# Interface review of a minibinder against a Flavobacteriaceae cupin

The binder covers a patch of loops on a cupin from Flavobacteriaceae, where exposed hydrophobic side chains lie among lysines, a histidine and accessible backbone groups.

Target sequence: MNNYEFENLKAFNISDKLKYVSNTIIVKHILNKKTGNIKALALDYGKVYKPKLTPFSTFVNVIEGKAEIVVEDISTYLQENDSMIIPGHILYTIEANERFKMLSIILKSGYDDLEP

Starting design, 71 residues: MTEKEKLKEKYLKNVKLLIKKIQNAKDKEEKKYYKDNLETYIYFMAEEMGISYEEAIKILKEEGLYEFFKQ

Predicted starting complex, target first:
């Protein structure tokens, strides 16, 4: 896999790496491992991000703009630098009533490497 | 209720939710999306419960949920 966009040991600004595309959700994987992932997303106006239902909790942080997170028909509105933990086993959507960029982090089960 | 029984019930509740989403899907693309989600969710169920995928499917058959995979 070409990692040119997110190089190790090189500083980057996440918002600069994301651009809005008309009528599109842009998804970029910053880290993608068996034990978890970090994704950066840019949603155009009107788009709805529908994550799959999993047992894993998701940490969401809004990088810019405003996002509406809908869980069981209850809306929570996040603006820049707001964060939310969405527990596993919950189906939800994240909706762009205006453009926004967000960070999504999932930590999964992994082996404990107890290396003294 | 034991921890294993609580875990099973949590998964079964959401399997039913996903089946409902499949049944109410507005088009073929949405139906495939929820079917793929249901398959992966059952693998998570099997892994966390410490059983095989086939054993997880057997549990779903006993609950009357398996026939919805065929659609």
């Amino acid at each position: 896999m070409n990692n040119y966009e997110f190089e190790n040991l090189k500083a980057f600004n996440i918002s600069d790496k994301l651009k809005y595309v008309s009528n599109t959700i842009i998804v970029k994987h910053i880290l993608n491992k068996k034990t978890g992932n970090i994704k950066a997303l840019a949603l155009d106006y009107g788009k709805v991000y529908k994550p799959k239902l999993t047992p894993f909790s998701t940490f969401v942080n809004v990088i810019e703009g405003k996002a509406e997170i809908v869980v069981e028909d209850i809306s929570t509105y996040l603006q820049e630098n707001d964060s939310m933990i969405i527990p596993g086993h919950i189906l939800y959507t994240i909706e762009a009533n205006e453009r926004f960029k967000m960070l999504s982090i999932i930590l999964k089960s992994g082996y404990d490497d107890l290396e003294p | 209720m034991t921890e294993k029984e609580k875990l099973k019930e949590k998964y079964l509740k959401n399997v039913k939710l996903l089946i409902k989403k499949i049944q109410n899907a507005k088009d073929k693309e949405e139906k495939k999306y929820y079917k793929d989600n249901l398959e992966t969710y059952i693998y998570f169920m099997a892994e966390e419960m410490g059983i095989s995928y086939e054993e997880a499917i057997k549990i779903l058959k006993e609950e009357g949920l398996y026939e919805f995979f065929k659609q």

All structures and outcomes here are computed predictions, and none has been confirmed by experiment.

Two binder helices meet this surface. Helix 2 follows the target loop from Lys50 to Phe56, using Glu30, Tyr33, Asn37, Tyr41 and Phe44. On helix 1, Lys10, Tyr11 and Asn14 meet target His89, Leu18 rests on target Leu53, and Leu17 and Lys21 cover target Leu91.

Each mutant is made from, and compared with, the working design, meaning the best design so far. Edits are always in the binder, and every residue mentioned with a number of 50 or above belongs to the target.

## Around target Pro55 and His89

Changing Phe44 to Ile is predicted to weaken binding greatly. Phe44 lies against target Thr54, Pro55 and Phe56, whereas the mutant cannot be placed reliably on the target. A shorter, β-branched side chain probably cannot replace the broad ring on this part of the loop. Phe44 stays.

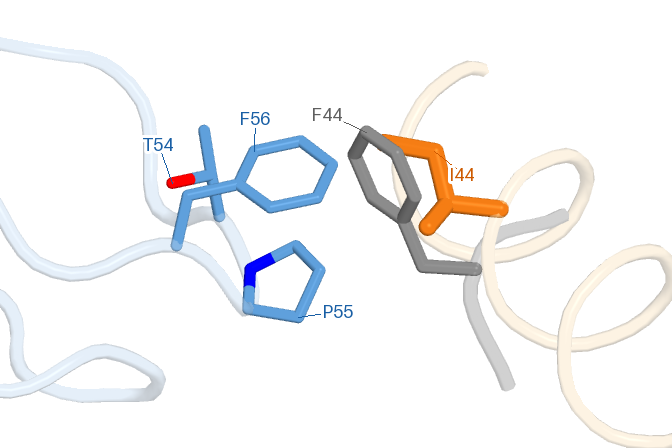
Phe44 to Ile beside target Thr54, Pro55 and Phe56, with the old side chain gray, the new one orange and target residues blue. These views use one predicted model apiece and draw its polar contacts as dashes; the description keeps to bonds found in a majority of the models.

With Tyr11 to Phe, Leu17 to Glu and Glu48 to Leu, the modelled interface deteriorates sharply. Originally Tyr11 touches target His89, Leu17 covers Leu91, and Glu48 on helix 2 only grazes Pro55 and His89. Putting a charge against Leu91 could be costly, but the mutant has no dependable binding geometry and the edits cannot be separated. None is kept.

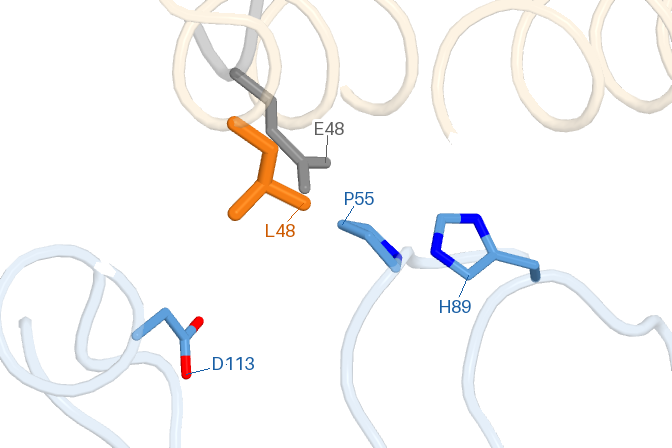
Glu48 to Leu with target Pro55, His89 and Asp113.

Pairing Tyr11 to Phe with Phe44 to Met is predicted to impair binding. Met44 reaches the same target residues as the ring it replaces, but Phe11 loses steady contact. Binder Tyr41 shifts its packing from His89 toward Pro55, and binder Met45 comes to touch both. The missing hydroxyl or the more flexible methionine could be responsible, and both edits are dropped.

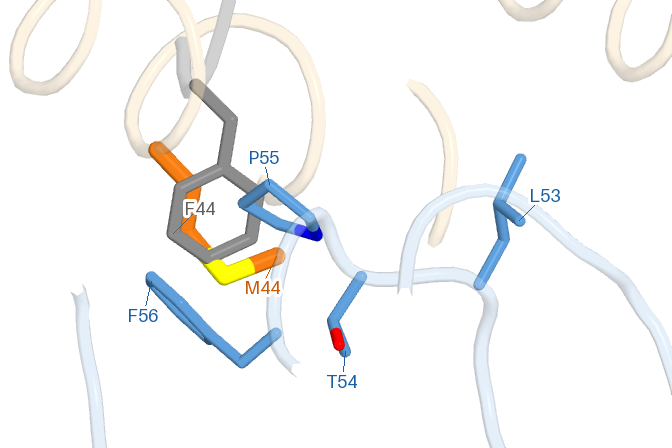
Phe44 to Met with target Leu53, Thr54, Pro55 and Phe56.

## The loop at target Lys52 and Leu53

Asn37 to Tyr is predicted to be strongly deleterious. Asn37 fits against target Lys52 and Leu53 and forms a hydrogen bond to the Leu53 backbone. With tyrosine, no convincing complex emerges. A short amide suits a close approach to backbone, and the large ring probably both crowds the site and forfeits that bond. Asn37 remains.

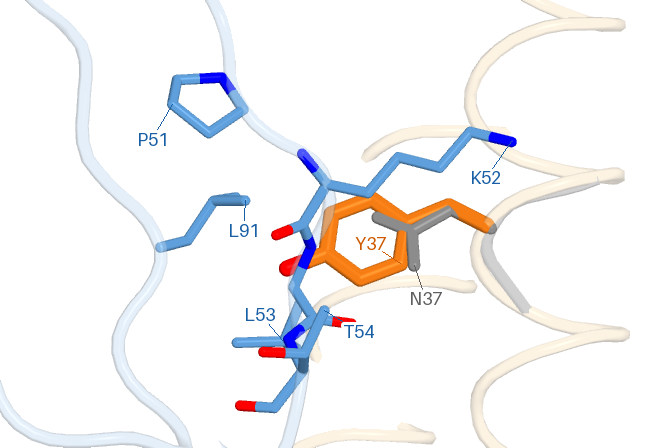
Asn37 to Tyr, overlaid on the earlier design's pose, with target Pro51 through Thr54 and Leu91.

Lys21 to Tyr together with Asn37 to Ile is expected to reduce affinity substantially. The edits alter the contact with target Leu91 and remove the amide that bonds to Leu53, leaving the binder's position uncertain. Isoleucine cannot make a side-chain hydrogen bond, which fits a need for asparagine, although Tyr21 may also contribute. Neither is retained.

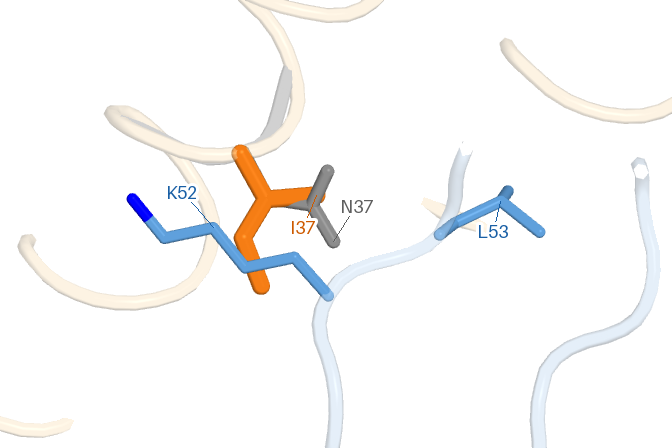
Asn37 to Ile, overlaid on the earlier design's pose, with target Lys52 and Leu53.

## Along binder helix 2

Leu38 to Ala with Phe44 to Tyr is predicted to improve binding. Position 38 makes no stable target contact in either form. Tyr44 keeps a ring against Pro55 and Phe56 but gives up Thr54, so the contacts do not readily explain the gain. The hydroxyl may suit the polar edge of the patch, or the smaller Ala38 may let the helices settle differently. Both edits enter the working design.

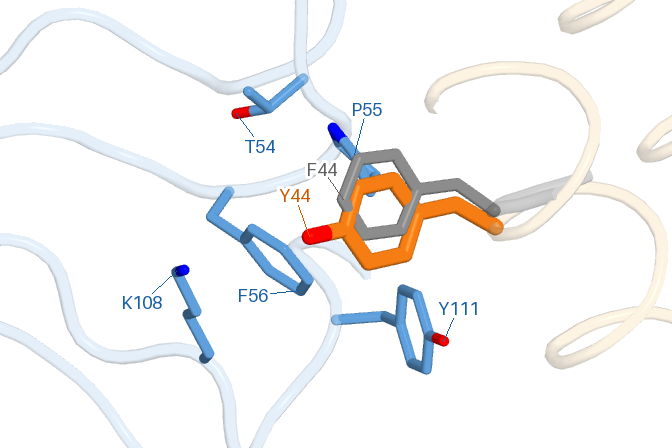
Phe44 to Tyr with target Thr54, Pro55, Phe56, Lys108 and Tyr111.

Glu48 to Leu alone is predicted to weaken binding. Glu48 has no steady partner in the working design, while Leu48 reaches target Tyr111. Elsewhere, binder Met45 moves against His89 and Tyr11 loses its contact there. The new hydrophobic contact apparently does not make up for this rearrangement, and the edit is discarded.

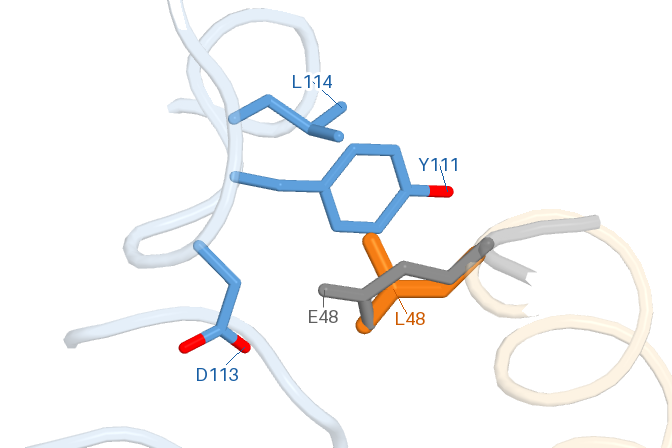
Glu48 to Leu with target Tyr111, Asp113 and Leu114.

The mutant carrying Tyr33 to Gln and Tyr41 to Val is predicted to impair binding severely. Tyr33 normally leans on Lys52 and bonds to the backbone of Lys50 and Lys52. Tyr41 spans Leu53, Thr54, Pro55 and His89, with a hydrogen bond to the histidine. Without the two rings there is no reliable docked arrangement, plausibly because much of the packing surface is gone. Both tyrosines stay.

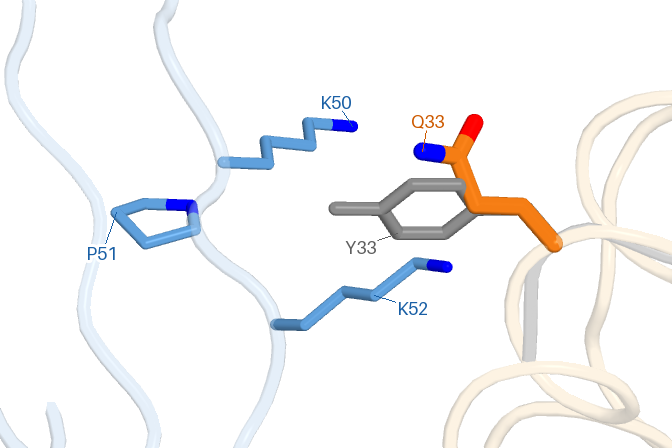
Tyr33 to Gln, overlaid on the earlier design's pose, with target Lys50, Pro51 and Lys52.

Combining Asn37 to Tyr, Tyr41 to Val and Tyr44 to Phe is expected to reduce affinity greatly. These positions follow the target from Lys52 to Phe56 on successive helical turns, and the mutant's contacts cannot be assigned with confidence. Tyr37 could account for the loss, given its effect alone, so little is learned about the other two. The working design is unchanged.

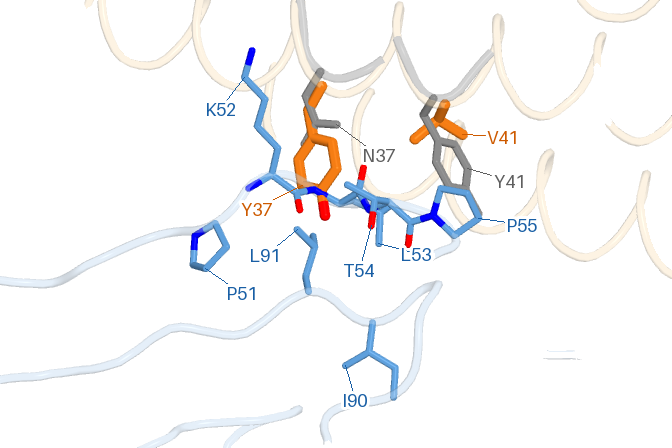
Asn37 to Tyr and Tyr41 to Val, overlaid on the earlier design's pose, with target Pro51 through Pro55, Ile90 and Leu91.

## Target His89 and the C-terminal segment

With Lys10 to Arg, Tyr43 to Arg and Glu48 to His, the modelled interface improves. Arg10 touches target His89 as the lysine did, and position 43 on helix 2 has no steady contact before or after. His48 gains packing against target Tyr111 without the loss at Tyr11 seen with leucine. That ring contact may help, as may added positive charge near the target's acidic tail, but no edit is isolated. All three are carried forward.

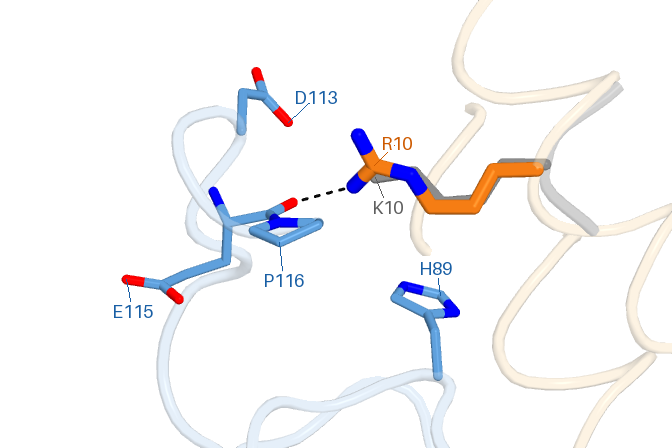
Lys10 to Arg with target His89, Asp113, Glu115 and Pro116.

Asn14 to Gly is predicted to be beneficial. Asn14 contacts Leu53 and bonds to the His89 backbone, whereas glycine only brushes Leu53. Binder Tyr33 also loses its bond to the Lys52 backbone. These losses do not explain the gain, and glycine usually destabilizes a helix. One possibility is that removing the side chain relieves crowding. Gly14 joins the working design.

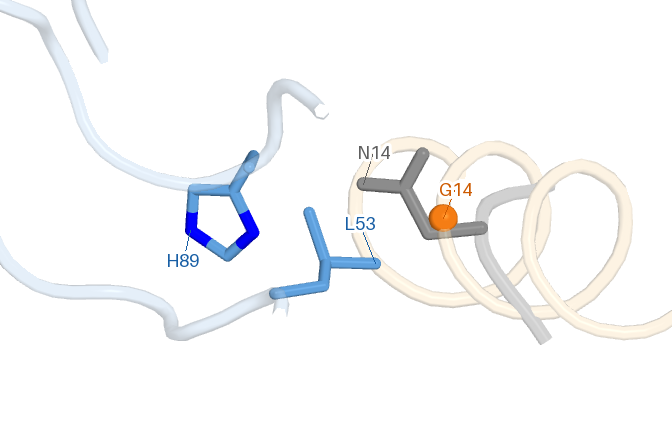
Asn14 to Gly with target Leu53 and His89.

Together, Leu17 to Arg, Tyr44 to Phe and His48 to Tyr are predicted to weaken binding markedly. In the working design Leu17 covers Leu91, Tyr44 now touches Tyr111 as well as Pro55 and Phe56, and His48 also meets Tyr111. The mutant yields no trustworthy placement. Altering two partners of Tyr111 may matter, as may the charge beside Leu91. The set is rejected.

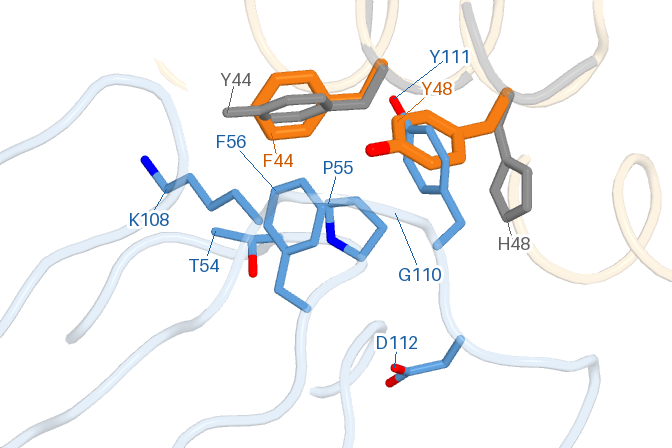
Tyr44 to Phe and His48 to Tyr, overlaid on the earlier design's pose, with target residues including Pro55, Phe56, Lys108 and Tyr111.

Tyr41 to Phe is predicted to be neutral. Phenylalanine preserves the packing on Leu53, Thr54, Pro55 and His89 while losing the hydrogen bond to His89. This suggests that the ring does most of the work here and the hydroxyl adds little. The working design keeps Tyr41.

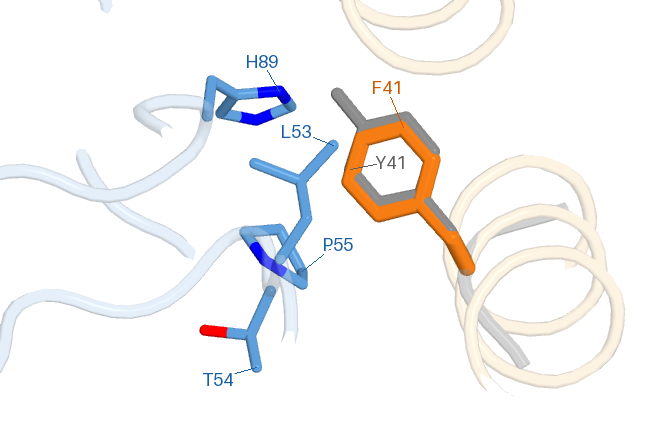
Tyr41 to Phe with target Leu53, Thr54, Pro55 and His89.

Glu3 to Tyr with Leu17 to Asp is expected to leave affinity about the same. Near the start of helix 1, Tyr3 turns a marginal contact with target Leu114 into packing, while Asp17 largely withdraws from Leu91. A gain and a loss may cancel, or both contacts may be minor. Either way, a charge at position 17 can be tolerated. Neither edit is adopted.

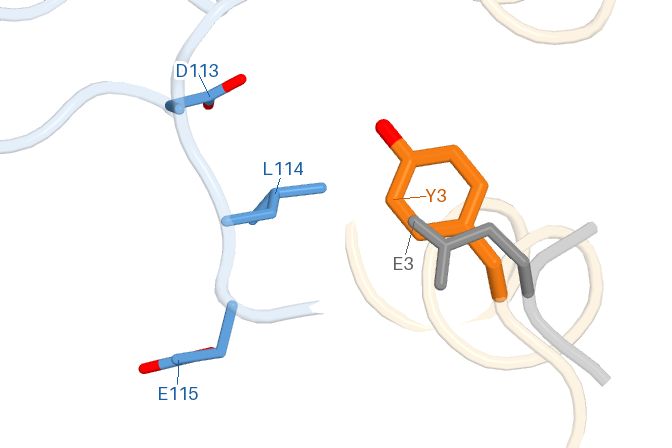
Glu3 to Tyr with target Asp113, Leu114 and Glu115.

## Across the face of both helices

Leu18 to Phe with Asn37 to Glu is predicted to be highly deleterious. Both original residues press on target Leu53, and the mutant finds no well-defined position. Glutamate is longer than asparagine and, when charged, cannot donate a hydrogen bond, while phenylalanine adds bulk at the same spot. Either could spoil the fit, and both are set aside.

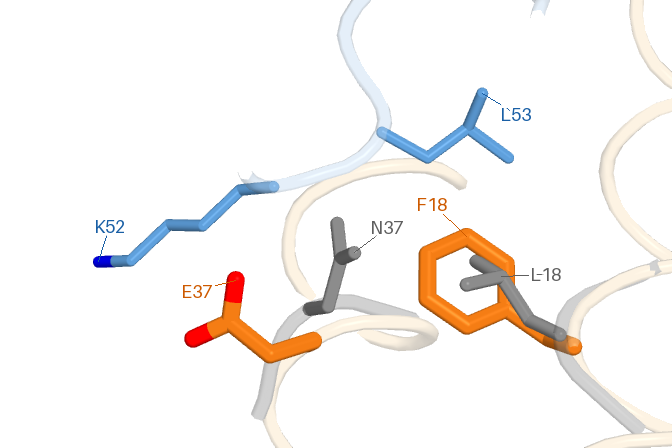
Asn37 to Glu and Leu18 to Phe with target Lys52 and Leu53.

After Glu3 to Asn, Gly14 to Ala and His48 to Leu, the modelled interface deteriorates greatly. Asn3 has no steady contact, Ala14 rests on Leu53, and position 48 switches from Tyr111 to Pro55. Binder Tyr44 gains a hydrogen bond to Lys108. Met45 takes over Pro55 and His89 from Tyr11, and the salt bridge from binder Glu30 to Lys50 disappears. The exchange of Tyr11 for Met45 echoes the single Glu48 to Leu mutant, so leucine is a plausible contributor. The edits are not kept.

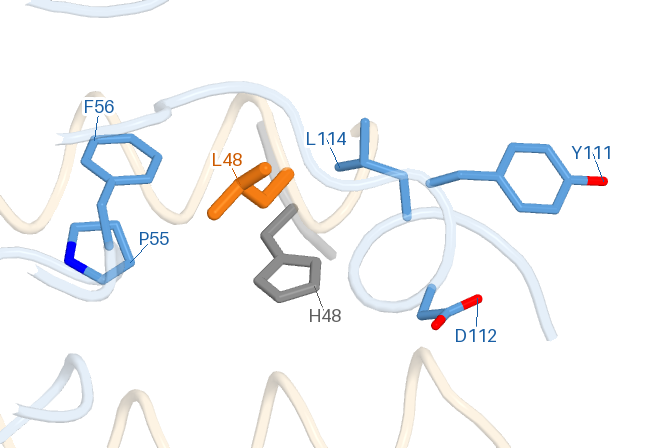
His48 to Leu with target Pro55, Phe56, Tyr111, Asp112 and Leu114.

Leu7 to Ile, Tyr33 to Leu and Tyr44 to Leu are jointly expected to reduce affinity. Position 7 on helix 1 loses a faint contact with Leu114, and Leu33 keeps neither the Lys50 backbone bond nor the Lys52 packing. Leu44 still covers Pro55 and Phe56 but misses Tyr111, which also loses its hydrogen bond with binder Glu47. The leucines seem to lack the reach of the tyrosines, and the working design stands.

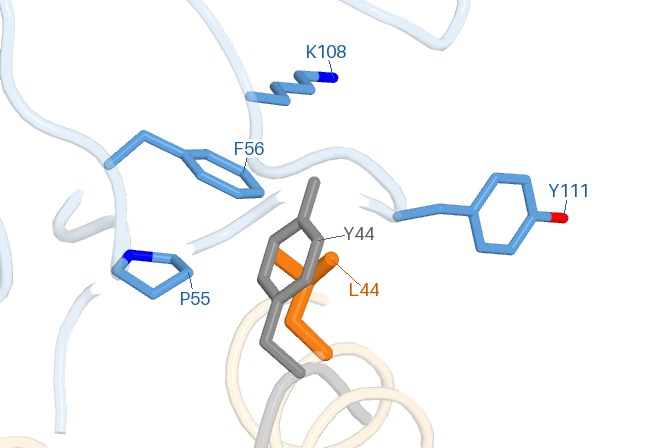
Tyr44 to Leu with target Pro55, Phe56, Lys108 and Tyr111.

Introducing Tyr11 to Gln, Asn37 to Tyr and His48 to Gln is predicted to impair binding heavily. The edits remove the rings that meet Pro55, His89 and Tyr111, along with the amide that bonds to Leu53. No credible complex results, as with every other mutant carrying Tyr37, so the glutamines cannot be judged separately. None goes forward.

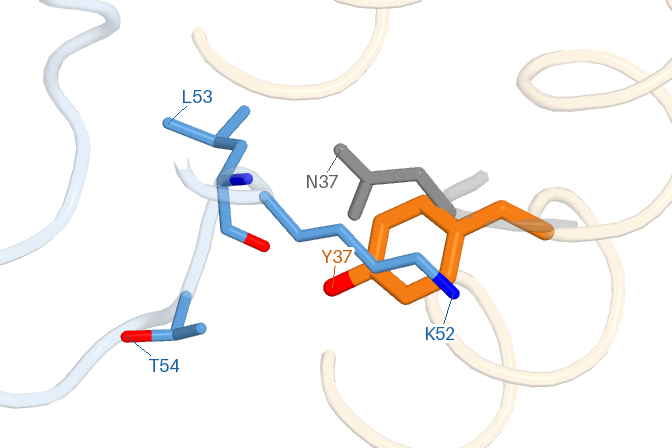
Asn37 to Tyr, overlaid on the earlier design's pose, with target Lys52, Leu53 and Thr54.

The combination of Tyr11 to His, Tyr33 to Trp and Tyr41 to Phe is predicted to weaken binding greatly. His11 keeps Pro55 and exchanges packing on His89 for a hydrogen bond. Trp33 spreads over Lys50, Pro51 and Lys52 without the backbone bond, and Phe41 keeps its packing but not its bond to His89. Binder Tyr34 and Tyr44 gain bonds to Lys50 and Lys108 respectively, while the Glu30 salt bridge and the Glu47 bond to Tyr111 are lost. Since Phe41 alone appears neutral, the cost probably comes from His11, Trp33 or the combination. All three are dropped.

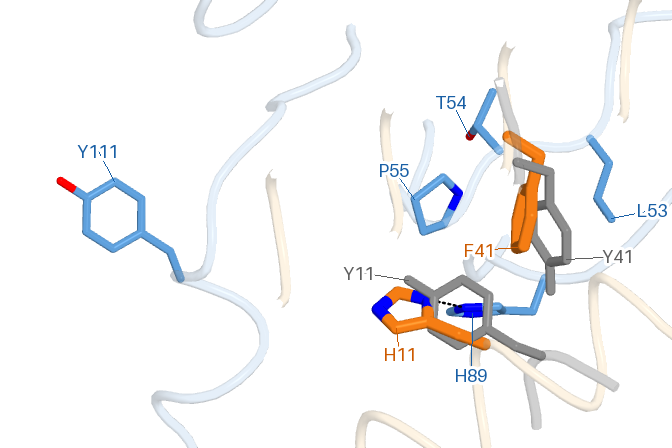
Tyr41 to Phe and Tyr11 to His with target Leu53, Thr54, Pro55, His89 and Tyr111.

## The interface as a whole

The best design is the one reached with Asn14 to Gly. It also carries Lys10 to Arg, Leu38 to Ala, Tyr43 to Arg, Phe44 to Tyr and Glu48 to His. Together these edits are predicted to strengthen binding greatly over the start, and the interface is modelled with confidence.

Final sequence: MTEKEKLKERYLKGVKLLIKKIQNAKDKEEKKYYKDNAETYIRYMAEHMGISYEEAIKILKEEGLYEFFKQ

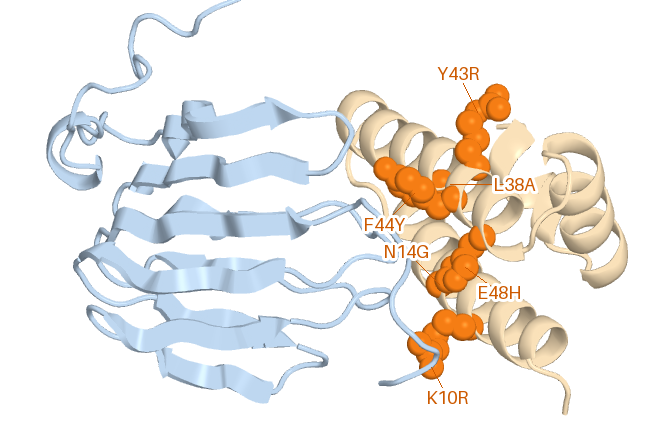
The whole final complex, with the target pale blue, the binder pale orange and side chains that differ from the start as orange spheres.

The predictions favor a binder that lays aromatic rings along the target loop from Lys50 to Phe56, with a small amide among them. Asn37 supplies that amide at the Leu53 backbone, and every mutant replacing it fares much worse, although only tyrosine is tested alone. Position 41 accepts tyrosine or phenylalanine. Position 44 favors a ring over Pro55 and Phe56, with tyrosine also reaching Tyr111 in the best design. Tyr33 and Glu30 at target Lys50, and Tyr11 at Pro55 and His89, look worth preserving, though that evidence is indirect or comes from combined edits.

Around this core, the predictions favor glycine over asparagine at position 14 and support His48 and Glu47 beside target Tyr111, with Arg10 at His89. They argue against bulk at position 37, aliphatic replacements for the interface rings, and leucine at position 48. A new contact is not enough by itself: mutants that add one while displacing Tyr11 from target His89 are consistently predicted to bind more weakly.